Interviewer: The target is an ATP cone domain-containing protein from Sarcina: MQVRKRNGFIRNFKTIKIEHSIINSANDVGIFLTESDIKLLVHEILYMITKVHKDSLSRVISTYELKGMVYCALINEGFSEVAESYMDIAFRKYS

The starting nanobody, numbered sequentially, is: QVQLQESGGGLVQAGGSLRLSCAASGNPSELGRMGWYRQAPGKEREFVAAILRLGSTDYADSVKGRFTISRDNAKNTVYLQMNSLKPEDTAVYYCASGPDRYWGQGTQVTVSS

Co-folded model of the target and the binder:
Amino acid sequence: MQVRKRNGFIRNFKTIKIEHSIINSANDVGIFLTESDIKLLVHEILYMITKVHKDSLSRVISTYELKGMVYCALINEGFSEVAESYMDIAFRKYS
Amino acid sequence: QVQLQESGGGLVQAGGSLRLSCAASGNPSELGRMGWYRQAPGKEREFVAAILRLGSTDYADSVKGRFTISRDNAKNTVYLQMNSLKPEDTAVYYCASGPDRYWGQGTQVTVSS
Repeated sequence: MQVRKRNGFIRNFKTIKIEHSIINSANDVGIFLTESDIKLLVHEILYMITKVHKDSLSRVISTYELKGMVYCALINEGFSEVAESYMDIAFRKYS
Repeated sequence: QVQLQESGGGLVQAGGSLRLSCAASGNPSELGRMGWYRQAPGKEREFVAAILRLGSTDYADSVKGRFTISRDNAKNTVYLQMNSLKPEDTAVYYCASGPDRYWGQGTQVTVSS
């Protein structure tokens, strides 16, 4: 799966970048996430991507779409403070 | 505010089975990710299993294939089915929820050889 950046540049999707973004967002609000929390959230995000894109991880996805899915996963699993922190950082900085 | 109550612990022979329950009350509509942890005497608390609101599960390597986590969202209850129990599974088992980590009081599981 690839991600289209706001400058038009296409880069390979790396789950580690999502993990770091979630961890940083949690740290900013003083919430600790376990390794299991992060693993399961990433799995849910990948599931959302495949559900919308017909199991195709080779498709190019926009950074805005990806960030929206991360936000939704966080909300769905009861990490609302982390979700708000994530949305505030992700969208304020042009994603 | 969420309150968690574990039940189902006890004494069982090696090779046996137990089913733990974790009932949530208070404001359980905010429950998302739920987990089971355990602590043996003199050891740090360790992760056992977790289940997301949407049903995805994760397990510690030491229990994979023997333990099954499940949830009944209508009853606000999470279960841990423990099969093929070993003496090293002896611990107090704790149920936990969410990022604020609401915790139950624990239930003792003792596996005799």

Designer: All structures and binding effects here are computed predictions, not measurements.

Interviewer: Take Leu54Gln+Asp58Gln in the binder's CDR2. Leu54 lies against target Glu44; Asp58 hydrogen-bonds to target Ser36, contacts Leu40 and salt-bridges Lys39. Which binds more strongly, variant or parent?

Designer: The parent, our starting design, is predicted stronger. The variant has no reliable pose. Losing the charge pairing may matter, but the substitutions can't be separated.

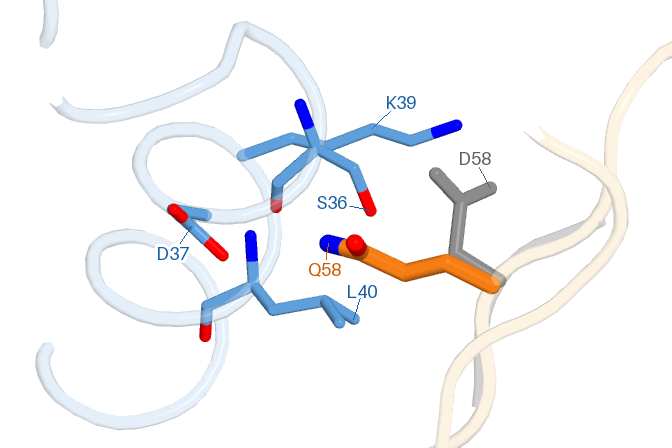
Asp58Gln overlaid on the parent's pose near target Ser36, Lys39 and Leu40, with the old side chain gray, the new orange and target residues blue. Dashes in these pictures mark polar contacts in a single prediction; the discussion ignores those that don't recur across predictions.

Interviewer: Binder Gly32, in CDR1, grazes target Asn76, Glu77 and Gly78. Does Gly32Ala favour binding?

Designer: It is predicted to disfavour it, and placement becomes uncertain. Perhaps even a methyl crowds this target loop, or the CDR needs glycine's flexibility.

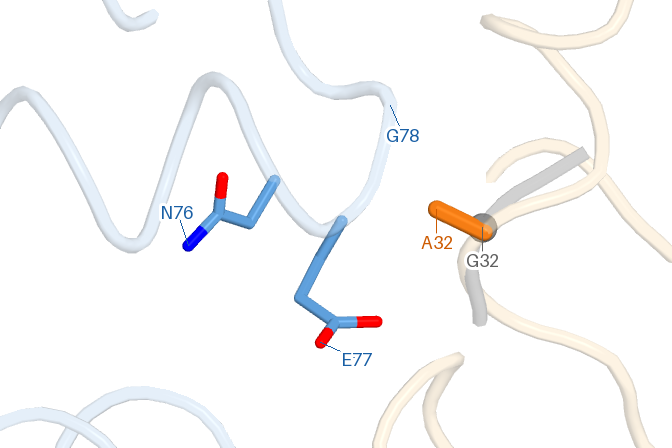
Gly32Ala overlaid near target Asn76, Glu77 and Gly78.

Interviewer: Binder Thr57, in CDR2, brushes target Leu40. Should Thr57Phe improve things?

Designer: Yes, improvement is expected, and this becomes the parent. Phenylalanine also only brushes Leu40, so the contacts don't explain it.

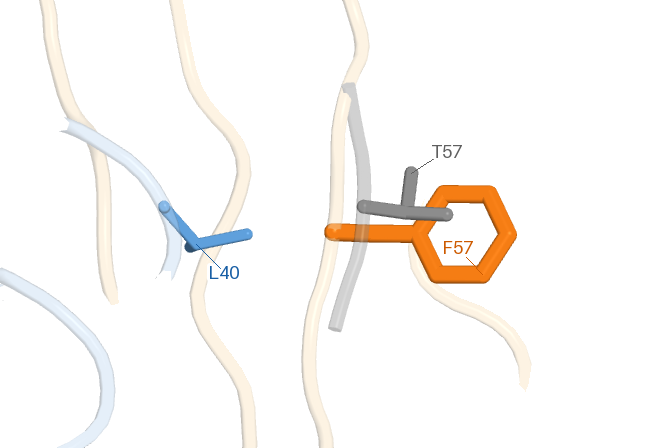
Thr57Phe beside target Leu40.

Interviewer: Is Gly32Tyr+Leu52Asp+Arg53Tyr stronger? Gly32 borders the target loop. In CDR2, Leu52 rests on target Leu40 and Glu77, and Arg53's backbone hydrogen-bonds to Glu77.

Designer: No, it is predicted far weaker, with no dependable pose. Aspartate between a leucine and a glutamate seems unsuitable, though tyrosine could also crowd position 32.

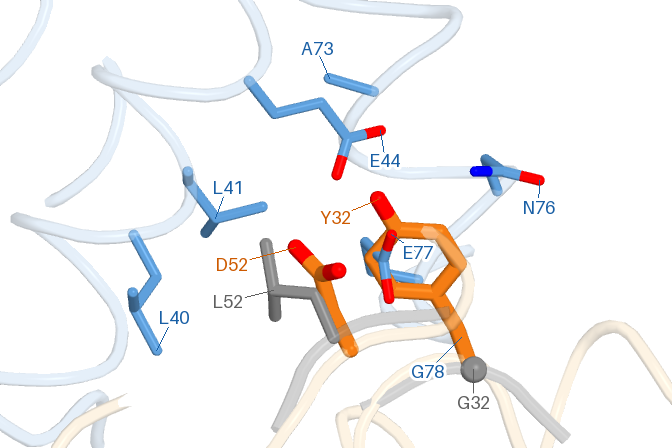
Gly32Tyr+Leu52Asp overlaid near target Leu40, Glu44 and Glu77.

Interviewer: Which way does binding move with Gly32Tyr+Ala50Ile+Leu52Lys? Besides those same glycine and leucine contacts, CDR2's Ala50 lightly touches target Leu40.

Designer: Sharply downward in the prediction, without a settled pose. Both charges fail at binder position 52, suggesting a hydrophobic preference, but both come with Gly32Tyr.

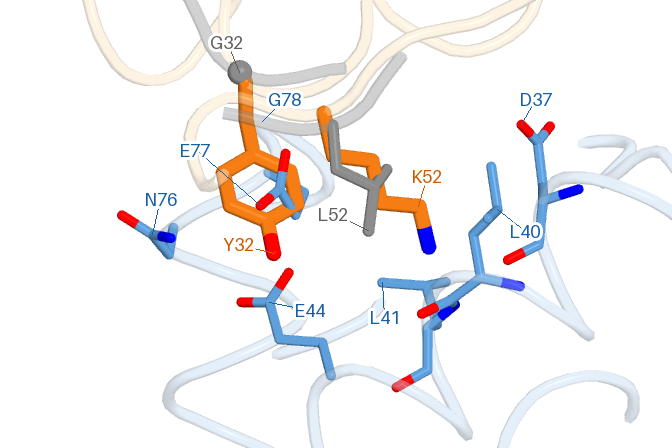
Leu52Lys+Gly32Tyr overlaid near target Leu40, Glu44 and Glu77.

Interviewer: Rank Arg53Ser+Leu54Asp against the parent, whose Arg53 backbone bonds to target Glu77 and whose Leu54 meets Glu44.

Designer: The parent is predicted far stronger, and the variant can't be placed reliably. Aspartate may repel target Glu44.

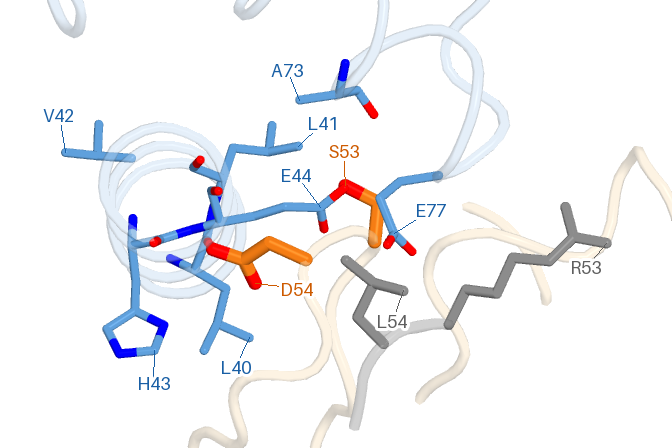
Arg53Ser+Leu54Asp overlaid near target Glu44 and Glu77.

Interviewer: Does Leu31Arg+Arg101Leu help? CDR1's Leu31 has no lasting target contact; CDR3's Arg101 salt-bridges target Glu81.

Designer: It strongly disfavours predicted binding, leaving the pose unresolved. Leucine can't form that bridge, a plausible cause, though Leu31Arg may contribute.

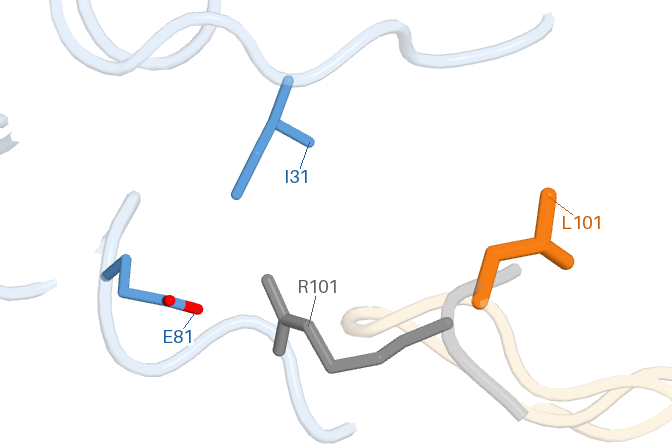
Arg101Leu overlaid near target Ile31 and Glu81.

Interviewer: Should we expect gains from Arg33Lys+Leu54Phe+Gly98Leu? CDR1's Arg33 salt-bridges target Asp37, hydrogen-bonds through its backbone to Glu77 and lies on Phe79. Leu54 meets target Glu44, while CDR3's Gly98 skims target Glu77, Gly78 and Phe79.

Designer: No, expect a steep decline, with no trustworthy pose. Leucine may crowd the target loop, and lysine lacks arginine's broad hydrogen-bonding head, but no substitution is isolated.

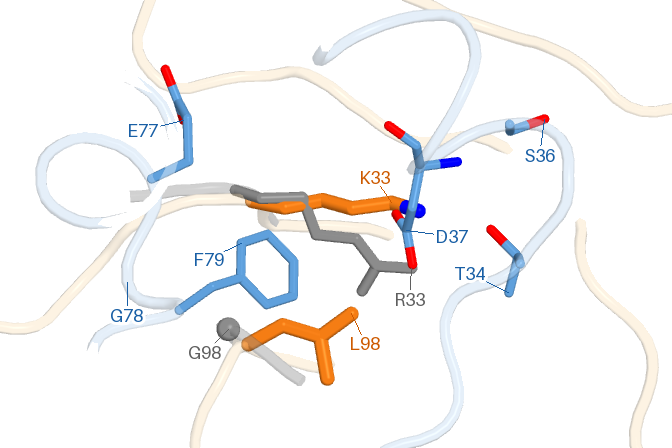
Arg33Lys+Gly98Leu overlaid near target Asp37, Glu77, Gly78 and Phe79.

Interviewer: Is Arg33Leu+Ala50Val stronger? Arg33 engages target Asp37, Glu77 and Phe79, and Ala50 just reaches Leu40.

Designer: No, it is predicted weaker. Binder Leu33 keeps the backbone bonds and lies against target Asp37 and Phe79, while Val50 packs against target Leu40. But the Asp37 salt bridge disappears, as does binder Arg101's with Glu81. The extra packing apparently can't compensate.

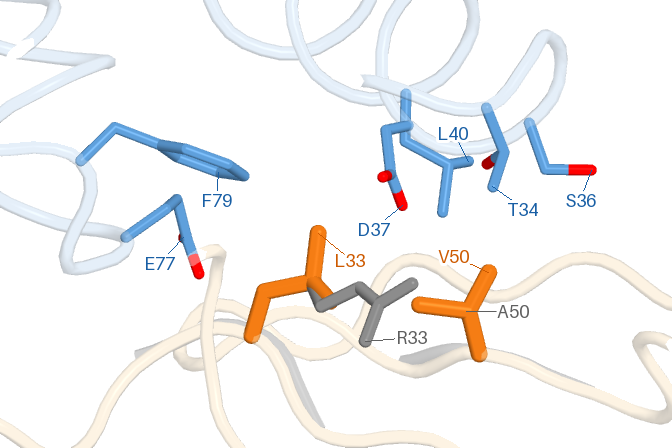
Arg33Leu+Ala50Val near target Asp37, Leu40, Glu77 and Phe79.

Interviewer: Where does Leu54Ala+Arg101Lys take binding? Leu54 contacts target Glu44, and Arg101 pairs with Glu81.

Designer: Upward, by prediction, making this the parent. Binder Ala54 still contacts Glu44 and adds a backbone hydrogen bond to target Glu77, while Lys101 preserves the salt bridge. The new bond may help, though either substitution could be responsible.

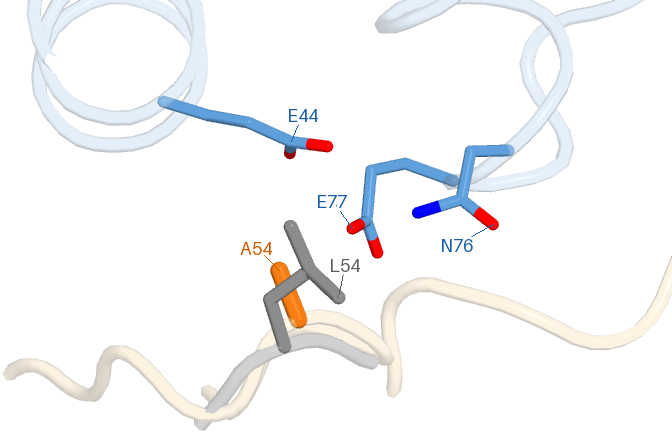
Leu54Ala near target Glu44, Asn76 and Glu77.

Interviewer: CDR2's Ser56 now grazes target Leu40. How does Ser56Val rank?

Designer: Their predicted binding looks equivalent, so the parent stays. Valine sits more firmly against Leu40, apparently too little to matter alone.

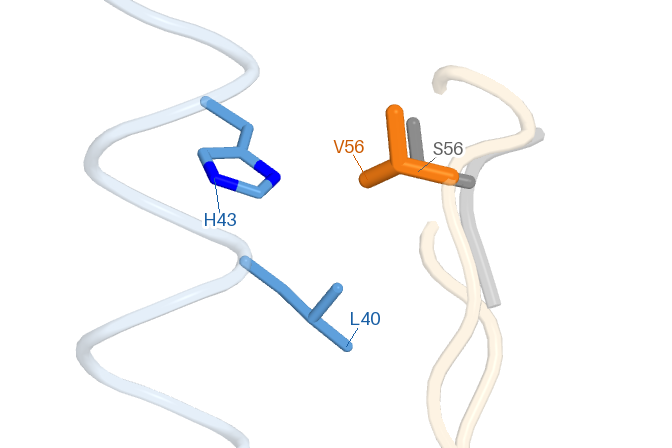
Ser56Val beside target Leu40 and His43.

Interviewer: Binder Phe57 brushes target Leu40. Does the reversal, Phe57Thr, favour or disfavour binding?

Designer: Neither, in the prediction. Threonine makes the same light contact. Phenylalanine stays, but its earlier benefit looks doubtful or dependent on context.

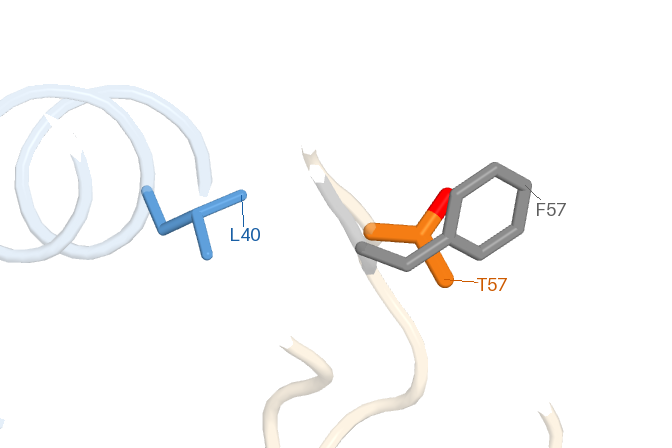
Phe57Thr beside target Leu40.

Interviewer: Would Gly32Asp+Pro99Tyr improve it? Gly32 borders target Glu77, and CDR3's Pro99 rests on target Ile31 and Phe79.

Designer: No, expect a large drop, with uncertain placement. Position 32 may again lack room, and tyrosine sacrifices proline's compact, rigid fit on that hydrophobic patch.

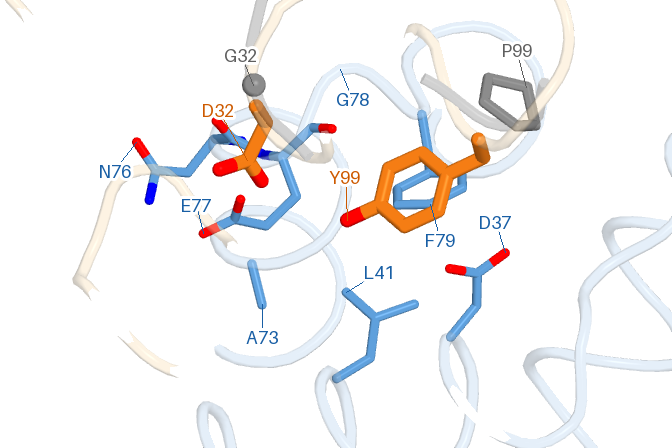
Pro99Tyr+Gly32Asp overlaid near target Glu77, Gly78 and Phe79.

Interviewer: Is Leu52Thr+Asp58Leu stronger? Leu52 contacts target Leu40 and Glu77; Asp58 contacts Leu40, bonds to Ser36 and pairs with Lys39.

Designer: No, it is predicted much weaker, without a credible pose. Threonine offers less hydrophobic surface, and leucine can't make aspartate's polar bonds. Either could hurt.

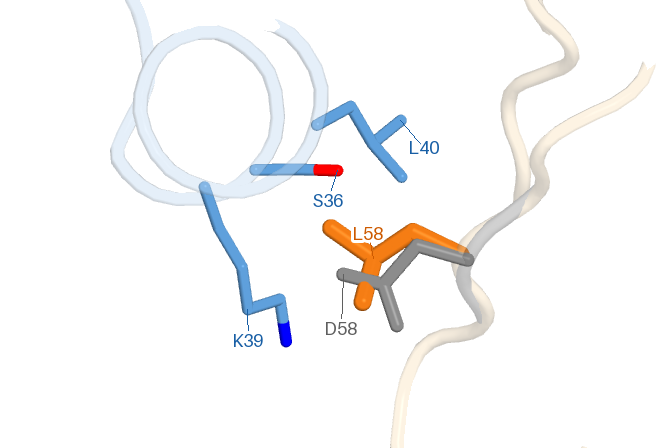
Asp58Leu overlaid near target Ser36, Lys39 and Leu40.

Interviewer: Which way does Phe57Leu move binding, given phenylalanine's light touch on target Leu40?

Designer: Predicted binding stays flat, and the parent remains. Leucine is equally peripheral, suggesting a tolerant position.

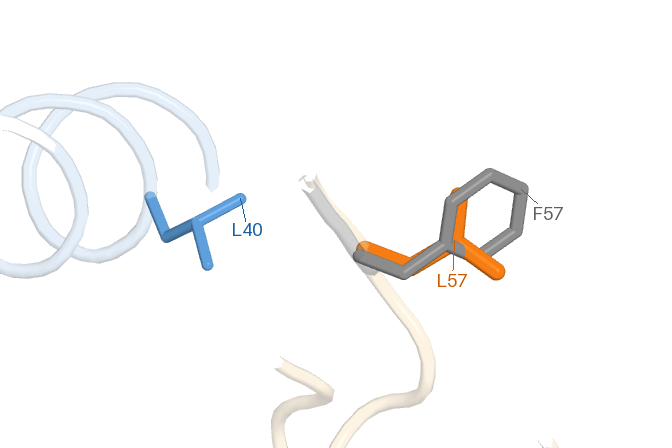
Phe57Leu beside target Leu40.

Interviewer: Rank Gly32Gln+Lys101Ser against the parent. Gly32 skims target Asn76 through Gly78, and Lys101 pairs with Glu81.

Designer: The parent is predicted far stronger; the variant's pose is unclear. It combines two suspected liabilities, a side chain at binder position 32 and no positive charge at 101.

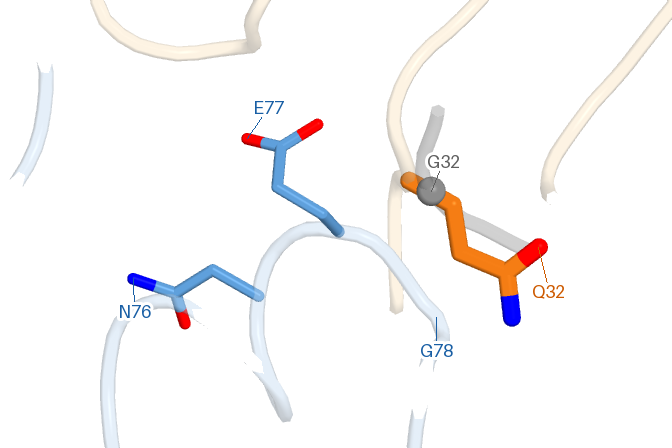
Gly32Gln near target Asn76, Glu77 and Gly78.

Interviewer: Does Leu31Ile+Ala54Arg+Ser56Val favour binding? Binder Leu31 now grazes target Asn76, Ala54 contacts Glu44 and bonds to Glu77, and Ser56 brushes Leu40.

Designer: It does in the prediction, and becomes the parent. Binder Arg54 gives up the Glu77 bond but salt-bridges target Glu44 and lies against Tyr47. Val56 covers target Leu40 and His43, Leu52 gains contact with Glu44, and Ile31 makes no lasting contact. Since Ser56Val alone changed little, arginine's charge pairing is the likeliest contributor, though it isn't isolated.

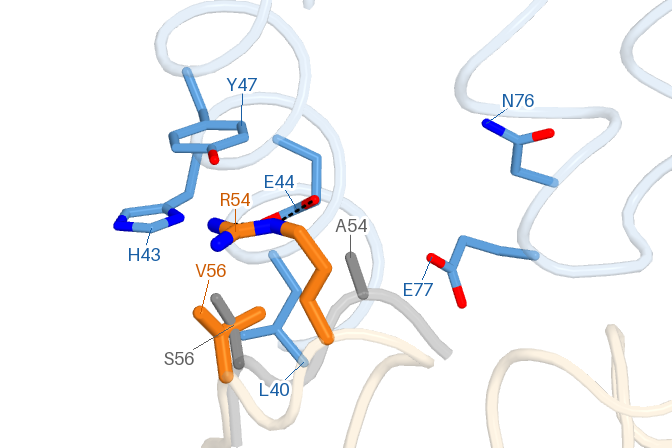
Ala54Arg+Ser56Val near target Leu40, His43, Glu44 and Tyr47.

Interviewer: Should Arg53Pro+Val56Phe+Pro99Leu improve it? Binder Arg53 hydrogen-bonds to target Asn76's backbone and to Glu77, Val56 covers Leu40 and His43, and Pro99 meets Ile31 and Phe79.

Designer: No, expect a severe decline, with no reliable pose. Proline lacks both arginine's polar side chain and a backbone hydrogen to donate, and the larger residues at 56 and 99 may fit poorly.

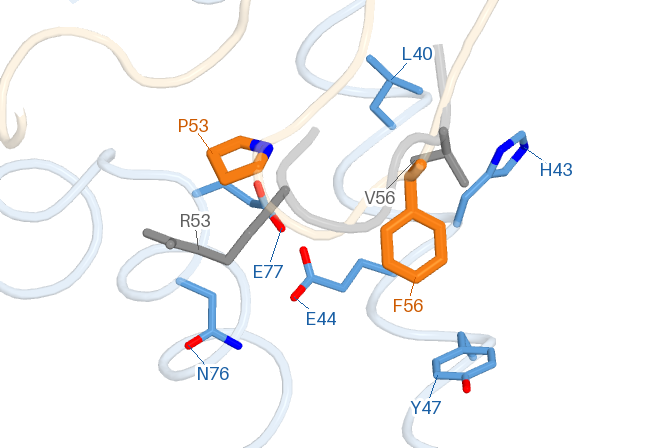
Val56Phe+Arg53Pro overlaid near target Leu40, His43, Asn76 and Glu77.

Interviewer: Which design is best overall?

Designer: The one carrying Leu31Ile+Leu54Arg+Ser56Val+Thr57Phe+Arg101Lys relative to the start. It has a confidently modelled interface and far better predicted binding: QVQLQESGGGLVQAGGSLRLSCAASGNPSEIGRMGWYRQAPGKEREFVAAILRRGVFDYADSVKGRFTISRDNAKNTVYLQMNSLKPEDTAVYYCASGPDKYWGQGTQVTVSS

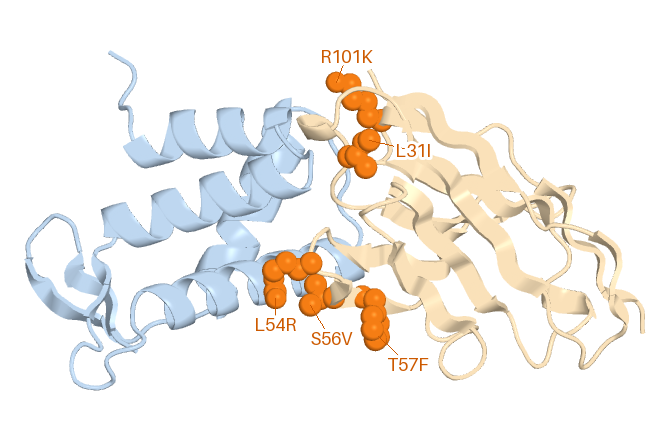
The final complex, target pale blue and binder pale orange, with side chains differing from the start as orange spheres.

Interviewer: What does this target want from a binder?

Designer: The predictions favour positive charges facing its acidic residues, with binder Arg33 at target Asp37 and Arg54 at Glu44. The backbones of binder Arg33 and Arg53 bond to target Glu77, and Arg53 also reaches Asn76. They favour modest hydrophobic side chains too, with binder Leu52 and Val56 on target Leu40, and Pro99 on Ile31 and Phe79. Binder Asp58 hydrogen-bonds to target Ser36, where framework Phe47 also rests.

Keeping Asp58 and a positive residue at binder position 101 looks prudent, although their salt bridges to target Lys39 and Glu81 don't appear in the final model. Binder position 57 seems permissive.

Above all, the predictions favour keeping binder Gly32, where even alanine alone hurts. On weaker evidence from combined substitutions, they argue against charge at 52, acid at 54, bulk at 98 or 99, and replacing Arg33 or Arg53.